Client: My starting nanobody holds one glutamate on a target loop with hydrogen bonds from two neighboring residues. The target is the sensory rhodopsin transducer of Flavonifractor plautii.

Target: MGYKYKWYIPDAYLHSRGTGYFTSHEGCAFINETDRDAHVRFTFYFQDREPMTGYTSVVPARRTKHARFDLMENDKGEPVPMNVGYAVVVESDMDMPVQFSHCDTSQPELTFTTTMVPHITLDRED

Starting nanobody: QVQLQESGGGLVQPGGSLRLSCAASGSIASAAQLGWYRQAPGKQREQVATITKSGGTNYADSVKGRFTISRDNAKNTVYLQMNSLKPEDTAVYYCNANPSVNDFWGPPSWGQGTQVTVSS

Backbone model:
Amino acid sequence: MGYKYKWYIPDAYLHSRGTGYFTSHEGCAFINETDRDAHVRFTFYFQDREPMTGYTSVVPARRTKHARFDLMENDKGEPVPMNVGYAVVVESDMDMPVQFSHCDTSQPELTFTTTMVPHITLDRED
Amino acid sequence: QVQLQESGGGLVQPGGSLRLSCAASGSIASAAQLGWYRQAPGKQREQVATITKSGGTNYADSVKGRFTISRDNAKNTVYLQMNSLKPEDTAVYYCNANPSVNDFWGPPSWGQGTQVTVSS
């Protein structure tokens, strides 16, 4: 499977403390307009430790998908760590719109942010 | 939509143990994450432990080595074994459940809570 398309989310964070009905959560949303399944993988990068790999998702043909980082586990069953800053590299065999959303319930005022993530394809000539 | 009911709380002396249970009204086998949270008076609710569908766990630093989360999908029950209890573990303990990672935008399902009091 060729993962030709990449998106970069340079700043993310999952808080373990919070208030209200929601817990802190964040993740990506996708739309697959095609008649094929899209395959997605996630790599989590940290300031002071090796990246965590092996996180995957499938966006079924003609569907939307929401991949929540706070609910994910990799191929070793490891969850995404909380209370540490990370960046995420998202890769797919399909070019799709990608939205990143972050909900922080660590304060009663609650913060919610969302952004469309443009992909960047670096030319690998030579 | 799943209803959750905690049990097993109570009064215990420092150094003691308790086992909390969280019974679900439906199947938890497909739940992406099950968890235990606690809230002491005047403090924010904090995550204590979570367990993924495949059994991966995450623990708060303050409870690592003392608490163990587990799940029994056949009984639709999540457990928290609490050993070496300290007064600072006094709180209302809540379980929660997140269904499939793929289909859920909203909050988790929460139980009503069970009181744990660690006092001499």
């Amino acid at each position: 499977m060729g993962y030709k398309y990449k998106w970069y989310i340079p700043d993310a964070y999952l808080h373990s403390r919070g208030t209200g009905y929601f817990t802190s959560h964040e993740g990506c949303a996708f739309i697959n307009e095609t008649d094929r399944d899209a395959h997605v993988r996630f790599t989590f990068y940290f300031q002071d430790r090796e990246p965590m790999t092996g996180y995957t998702s499938v966006v079924p043909a003609r569907r939307t998908k929401h991949a929540r980082f706070d609910l994910m586990e990799n191929d070793k069953g490891e969850p995404v760590p909380m209370n540490v800053g990370y960046a995420v590299v998202v890769e797919s065999d399909m070019d799709m719109p990608v939205q990143f959303s972050h909900c922080d319930t660590s304060q009663p005022e609650l913060t919610f942010t969302t952004t469309m993530v443009p992909h960047i394809t670096l030319d690998r000539e030579d | 939509q799943v209803q959750l009911q905690e049990s097993g709380g109570g009064l215990v002396q420092p150094g003691g143990s308790l086992r909390l249970s969280c019974a679900a009204s439906g199947s938890i086998a497909s739940a992406a994450q099950l968890g235990w949270y606690r809230q002491a008076p005047g403090k924010q609710r904090e995550q204590v432990a979570t367990i993924t569908k495949s059994g991966g766990t995450n623990y708060a630093d303050s409870v690592k080595g003392r608490f163990t989360i587990s799940r029994d999908n056949a009984k639709n029950t999540v457990y928290l074994q609490m050993n070496s209890l300290k007064p600072e573990d006094t709180a209302v303990y809540y379980c929660n459940a997140n269904p499939s990672v793929n289909d859920f935008w909203g909050p988790p399902s929460w139980g009503q809570g069970t009181q744990v009091t660690v006092s001499s």

Consultant: That glutamate is target E73, numbering each chain sequentially rather than by an antibody scheme. Every structure and binding outcome here comes from computation, not experiment. Each mutant is compared with the reference, the best design so far.

Client: What about Q33Y with P107M? Binder Q33 hydrogen-bonds to the backbone of target D70 and touches L71, while P107 lies against target Y21 and F22.

Consultant: Predicted binding is about the same, so the reference stays. Both new side chains keep the nonpolar contacts. The D70 bond goes, perhaps offset by new CDR3 contacts with target H25, R68 and F112.

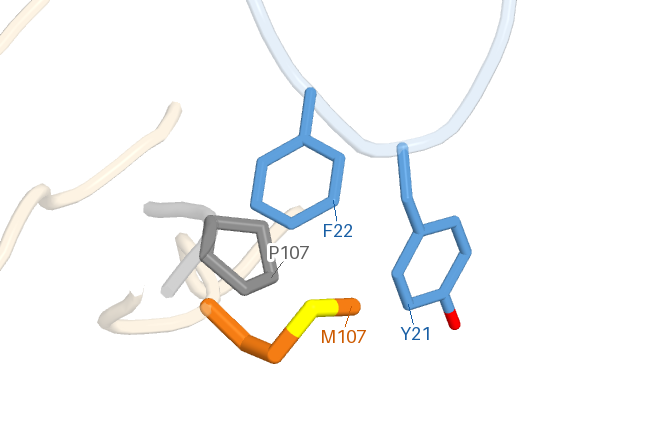
P107M beside target Y21 and F22, with the old side chain gray, the new one orange and target residues blue. Only one of the repeated predictions is pictured each time, with dashes for its possible hydrogen bonds; the description keeps to bonds found in a majority of the models.

Client: And G56L? This CDR2 glycine only grazes target E73 and G77.

Consultant: It is predicted to impair binding severely, and no reliable pose emerges. There may be no room for leucine, or the loop may need glycine's backbone freedom.

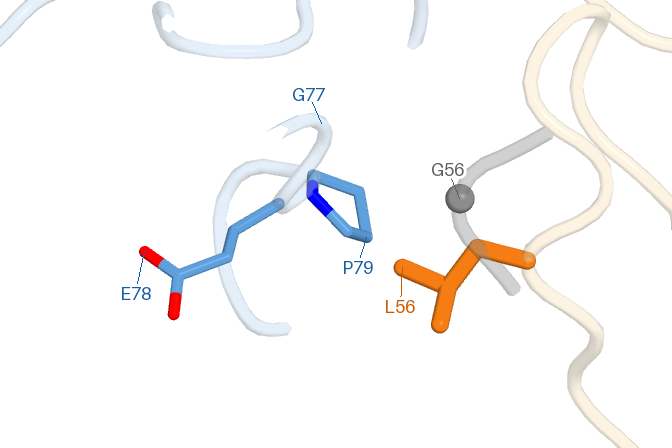
G56L with target G77, E78 and P79.

Client: Suppose T52S comes with T57N. In CDR2, T52 hydrogen-bonds to target E73 and rests on P79, which T57 just brushes.

Consultant: The modelled interaction hardly changes, and neither is kept. S52 retains the E73 bond, though both positions lose P79 and a few other contacts fade. The hydroxyl may matter more than threonine's methyl.

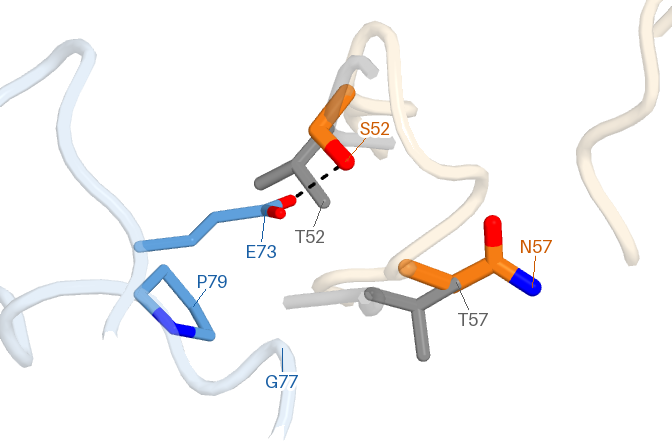
T52S and T57N with target E73, G77 and P79.

Client: How does S54Y fare? Binder S54 bonds to target E73 through both backbone and side chain.

Consultant: It is computed to be unfavorable. Tyrosine leans against E73 but makes neither hydrogen bond, probably because it is too long to reproduce serine's close grip.

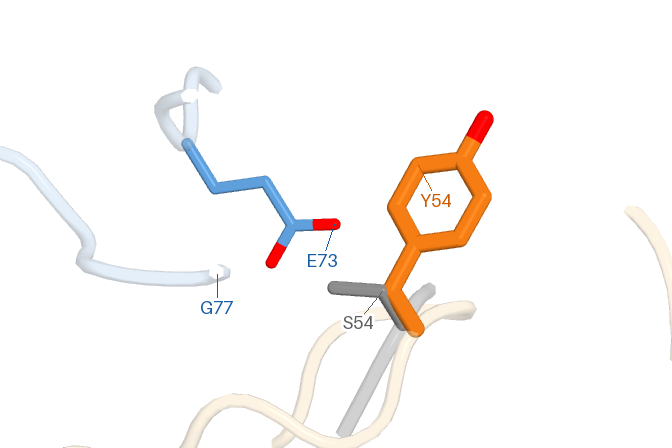
S54Y with target E73 and G77.

Client: What if T52S, at the contact with target E73 and P79, joins G56L, beside target G77?

Consultant: The modelled interaction gets far weaker, with no trustworthy pose. G56L does this alone, while T52S is tolerated in another pair, so leucine is the likely cause.

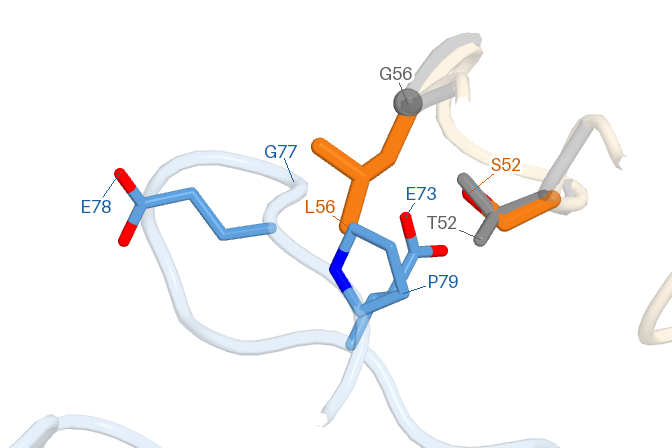
G56L and T52S laid onto the reference pose, with target E73, G77, E78 and P79.

Client: Consider N58Q with F104W. N58 in CDR2 touches target P79, and F104 in CDR3 skims target R68.

Consultant: The pair is predicted to improve binding and becomes the reference. Q58 hydrogen-bonds to the backbone of target V80 and M82 and contacts P79, P81 and M82, while W104 lies against target H66 and R68. Greater reach plausibly helps, though this mutant cannot divide the credit.

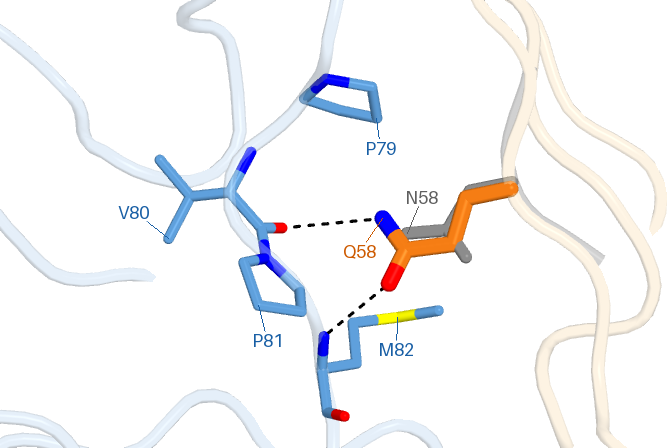
N58Q with target P79, V80, P81 and M82.

Client: Then A32L with Q58V? A32 in CDR1 touches target L71, and Q58 makes those backbone bonds.

Consultant: Together they are predicted to weaken binding greatly. L32 still meets L71, but V58 keeps only P79. Valine has no amide to bond with the target backbone, a likely cost, although leucine may contribute.

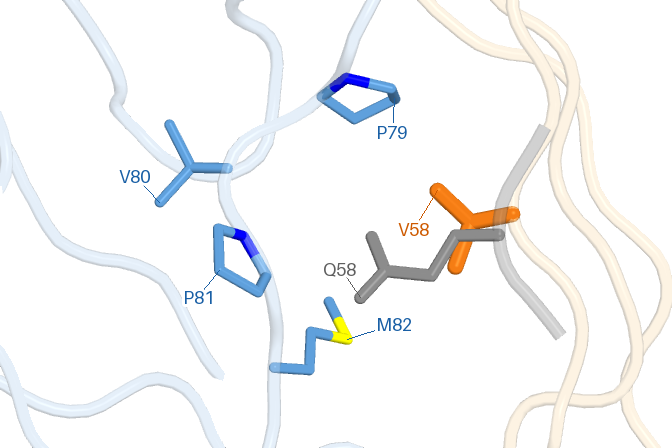
Q58V with target P79, V80, P81 and M82.

Client: What does W104L do, where tryptophan covers target H66 and R68?

Consultant: It is computed to be roughly neutral, so W104 stays. Leucine covers both residues and its backbone bonds to R68, while CDR2 loses some contacts. An aromatic ring seems dispensable here, hinting that Q58 drives the earlier gain.

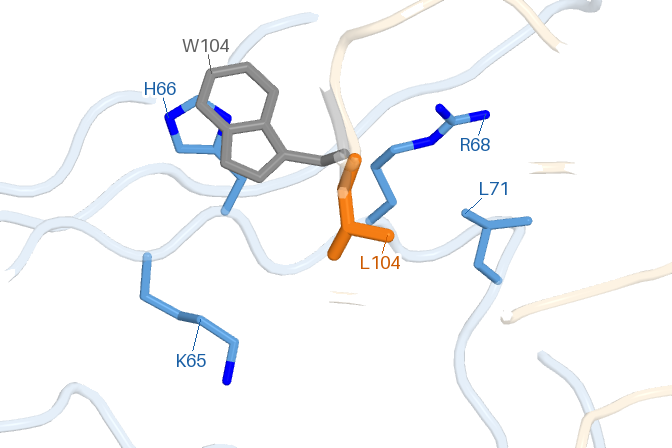
W104L with target K65, H66, R68 and L71.

Client: And N102D? This CDR3 asparagine hydrogen-bonds to target K65.

Consultant: The modelled interaction gets stronger, and D102 enters the reference. Aspartate sits against K65 without that hydrogen bond, so the contacts alone do not explain the gain. Attraction between its negative charge and the lysine is a reasonable inference.

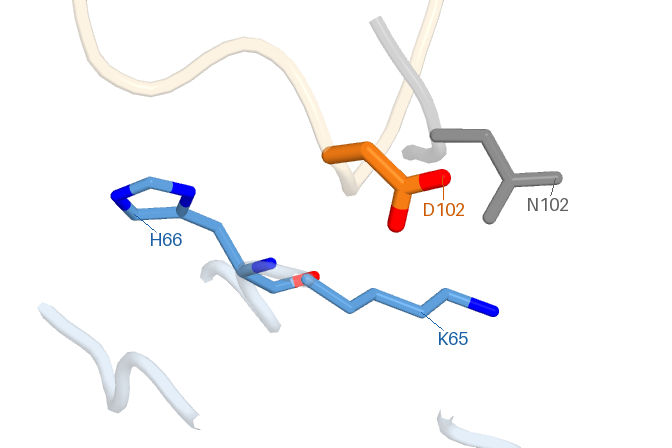
N102D with target K65 and H66.

Client: Take N98R with D102I. In CDR3, N98 touches target L71, and D102 touches target K65.

Consultant: This is computed to be strongly unfavorable. R98 gains a hydrogen bond to target T23 and a salt bridge with D70, but approaches the positive R68. I102 has no lasting target contact. Repulsion, the lost aspartate or both could be responsible.

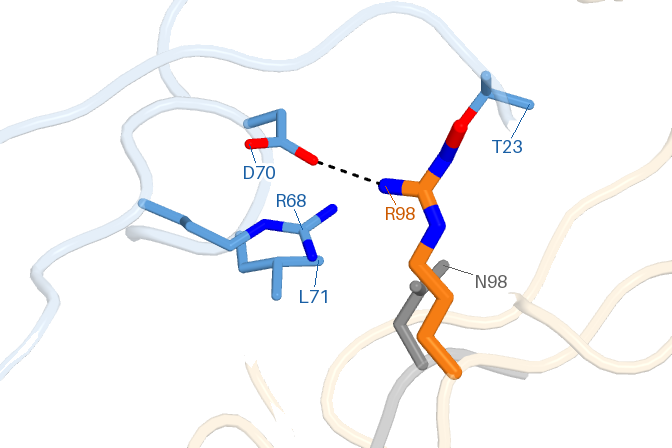
N98R with target T23, R68, D70 and L71.

Client: How about T52I with W105A? T52 bonds to target E73, and W105 in CDR3 now rests on target F112.

Consultant: Predicted binding weakens sharply. I52 still touches E73 and P79 but cannot donate the hydrogen bond, and A105 loses hold of the target. Either the missing hydroxyl or the missing ring could account for it.

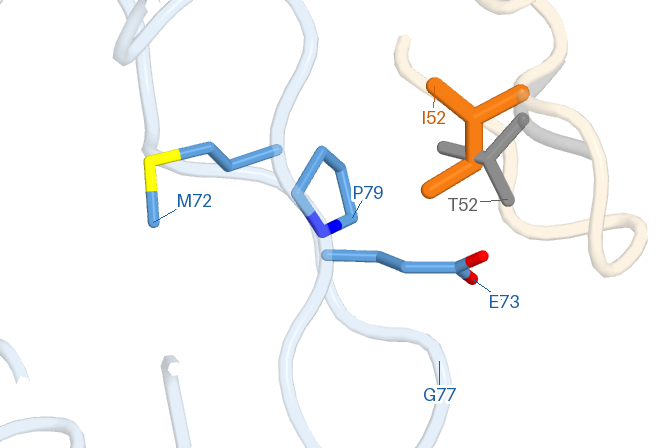
T52I with target M72, E73, G77 and P79.

Client: And T52V with N98E, changing the threonine at target E73 and the asparagine at target L71?

Consultant: They are predicted to impair binding heavily. E98 bonds to target T23 and forms a salt bridge with R68, but V52 has no bond to E73, and binder Q33 loses its bond to D70. The hydroxyl is again suspect. So is charge at binder position 98, since target R68 and D70 put a like charge near either sign.

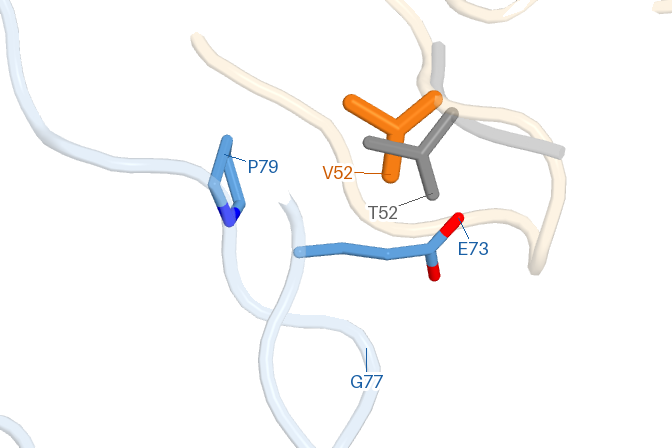
T52V with target E73, G77 and P79.

Client: What of A32L with D103I? A32 barely reaches target L71 in this reference, and the backbone of D103 in CDR3 bonds to target R68.

Consultant: The modelled interaction gets weaker. L32 settles against L71, whereas I103 loses the bond and only skirts H66 and R68. Aspartate may suit this basic patch better, but A32L appears in both this and an earlier unfavorable pair, so the cause is unresolved.

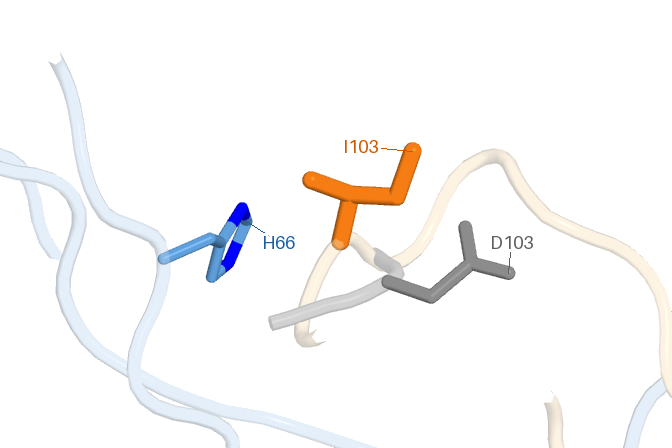
D103I with target H66.

Client: Suppose CDR3 takes S100N and G106T. S100 brushes target L71, and G106 brushes target F22 and R68.

Consultant: These are predicted to strengthen binding, and both join the reference. N100 has no persistent target contact and T106 remains peripheral. However, binder D102 gains contact and a backbone hydrogen bond with target H66, and A32 meets L71. The effect may be indirect, through loop shape, with neither substitution separately credited.

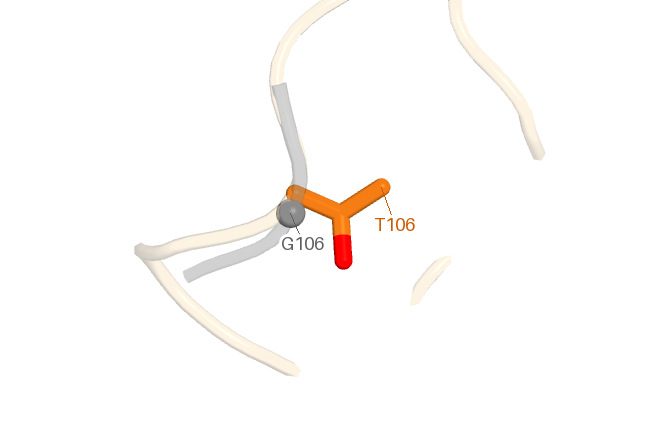
G106T, with no target residue close enough to be drawn.

Client: What happens with S54D and N98S, at the serine holding target E73 and the asparagine against target L71?

Consultant: The combination is computed to be unfavorable. D54 replaces two hydrogen bonds with a negative charge beside E73, and S98 falls away from L71. Repulsion is plausible and fits the poor result for tyrosine, which also loses those bonds, but S98 may share the blame.

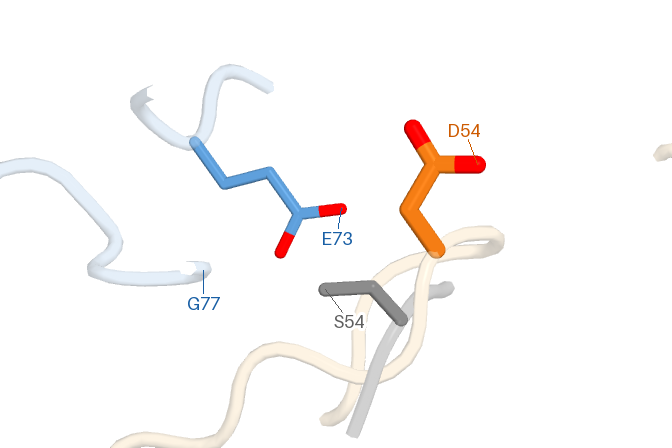
S54D with target E73 and G77.

Client: And V101P? This CDR3 valine makes only glancing contact with target R68 and L71.

Consultant: Predicted binding is essentially unchanged, so valine stays. Proline is similarly marginal, although binder D102 loses contacts with target H66. The side chain probably contributes little.

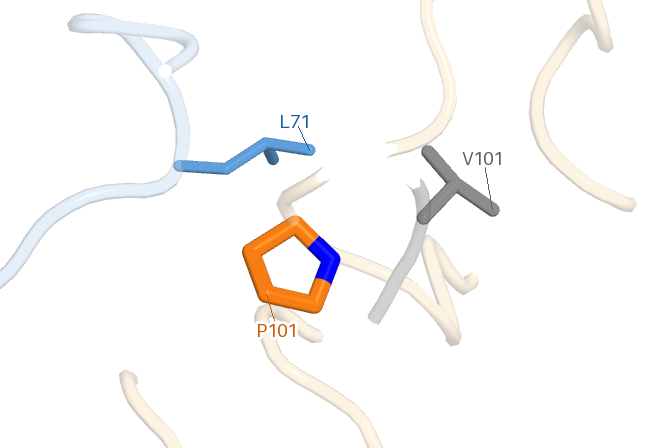
V101P near target L71, with the old binder laid onto the new pose.

Client: What about N98H with V101A? N98 lies on target L71, and V101 grazes it and R68.

Consultant: The modelled interaction holds level, and the reference stands. H98 keeps L71, while A101 only skims R68. A mostly uncharged residue that reaches L71 appears acceptable at binder position 98.

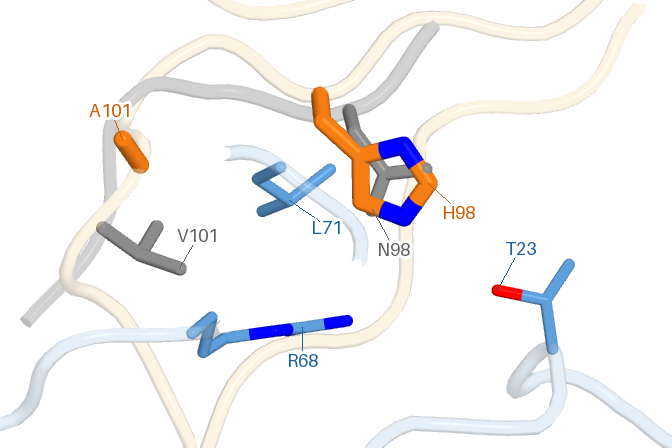
N98H and V101A with target T23, R68 and L71.

Client: Which design comes out best overall?

Consultant: The one carrying N58Q, S100N, N102D, F104W and G106T. It is predicted to bind far better than the start, with a confidently modelled interface.

Final nanobody: QVQLQESGGGLVQPGGSLRLSCAASGSIASAAQLGWYRQAPGKQREQVATITKSGGTQYADSVKGRFTISRDNAKNTVYLQMNSLKPEDTAVYYCNANPNVDDWWTPPSWGQGTQVTVSS

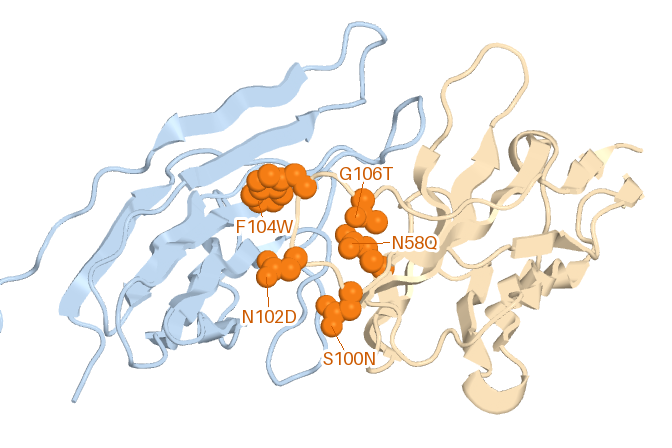
The final complex, target pale blue and binder pale orange, with side chains that differ from the start as orange spheres.

Client: So what does this target want from a binder?

Consultant: The predictions favor small hydroxyl side chains at binder positions 52 and 54 for target E73, glycine at 56, and glutamine at 58 to reach the backbone of target V80 and M82. In CDR3 they favor aspartate at 102 beside target K65 and H66, an uncharged contact with target L71 at 98, and asparagine at 100 together with threonine at 106. Binder position 104 accepts a large hydrophobe, and its final tryptophan lies against target H25 through C28, H66, R68 and F112. Binder framework residues 37, 44 to 47 and 110 hold target S16 through T23, though they are never varied.

The clearest things to avoid are leucine at binder position 56 and tyrosine at 54. Paired substitutions also argue, less cleanly, against losing the hydroxyl at 52, acid at 54, charge at 98, leucine at 32, valine at 58, isoleucine at 102 or 103, and removing W105.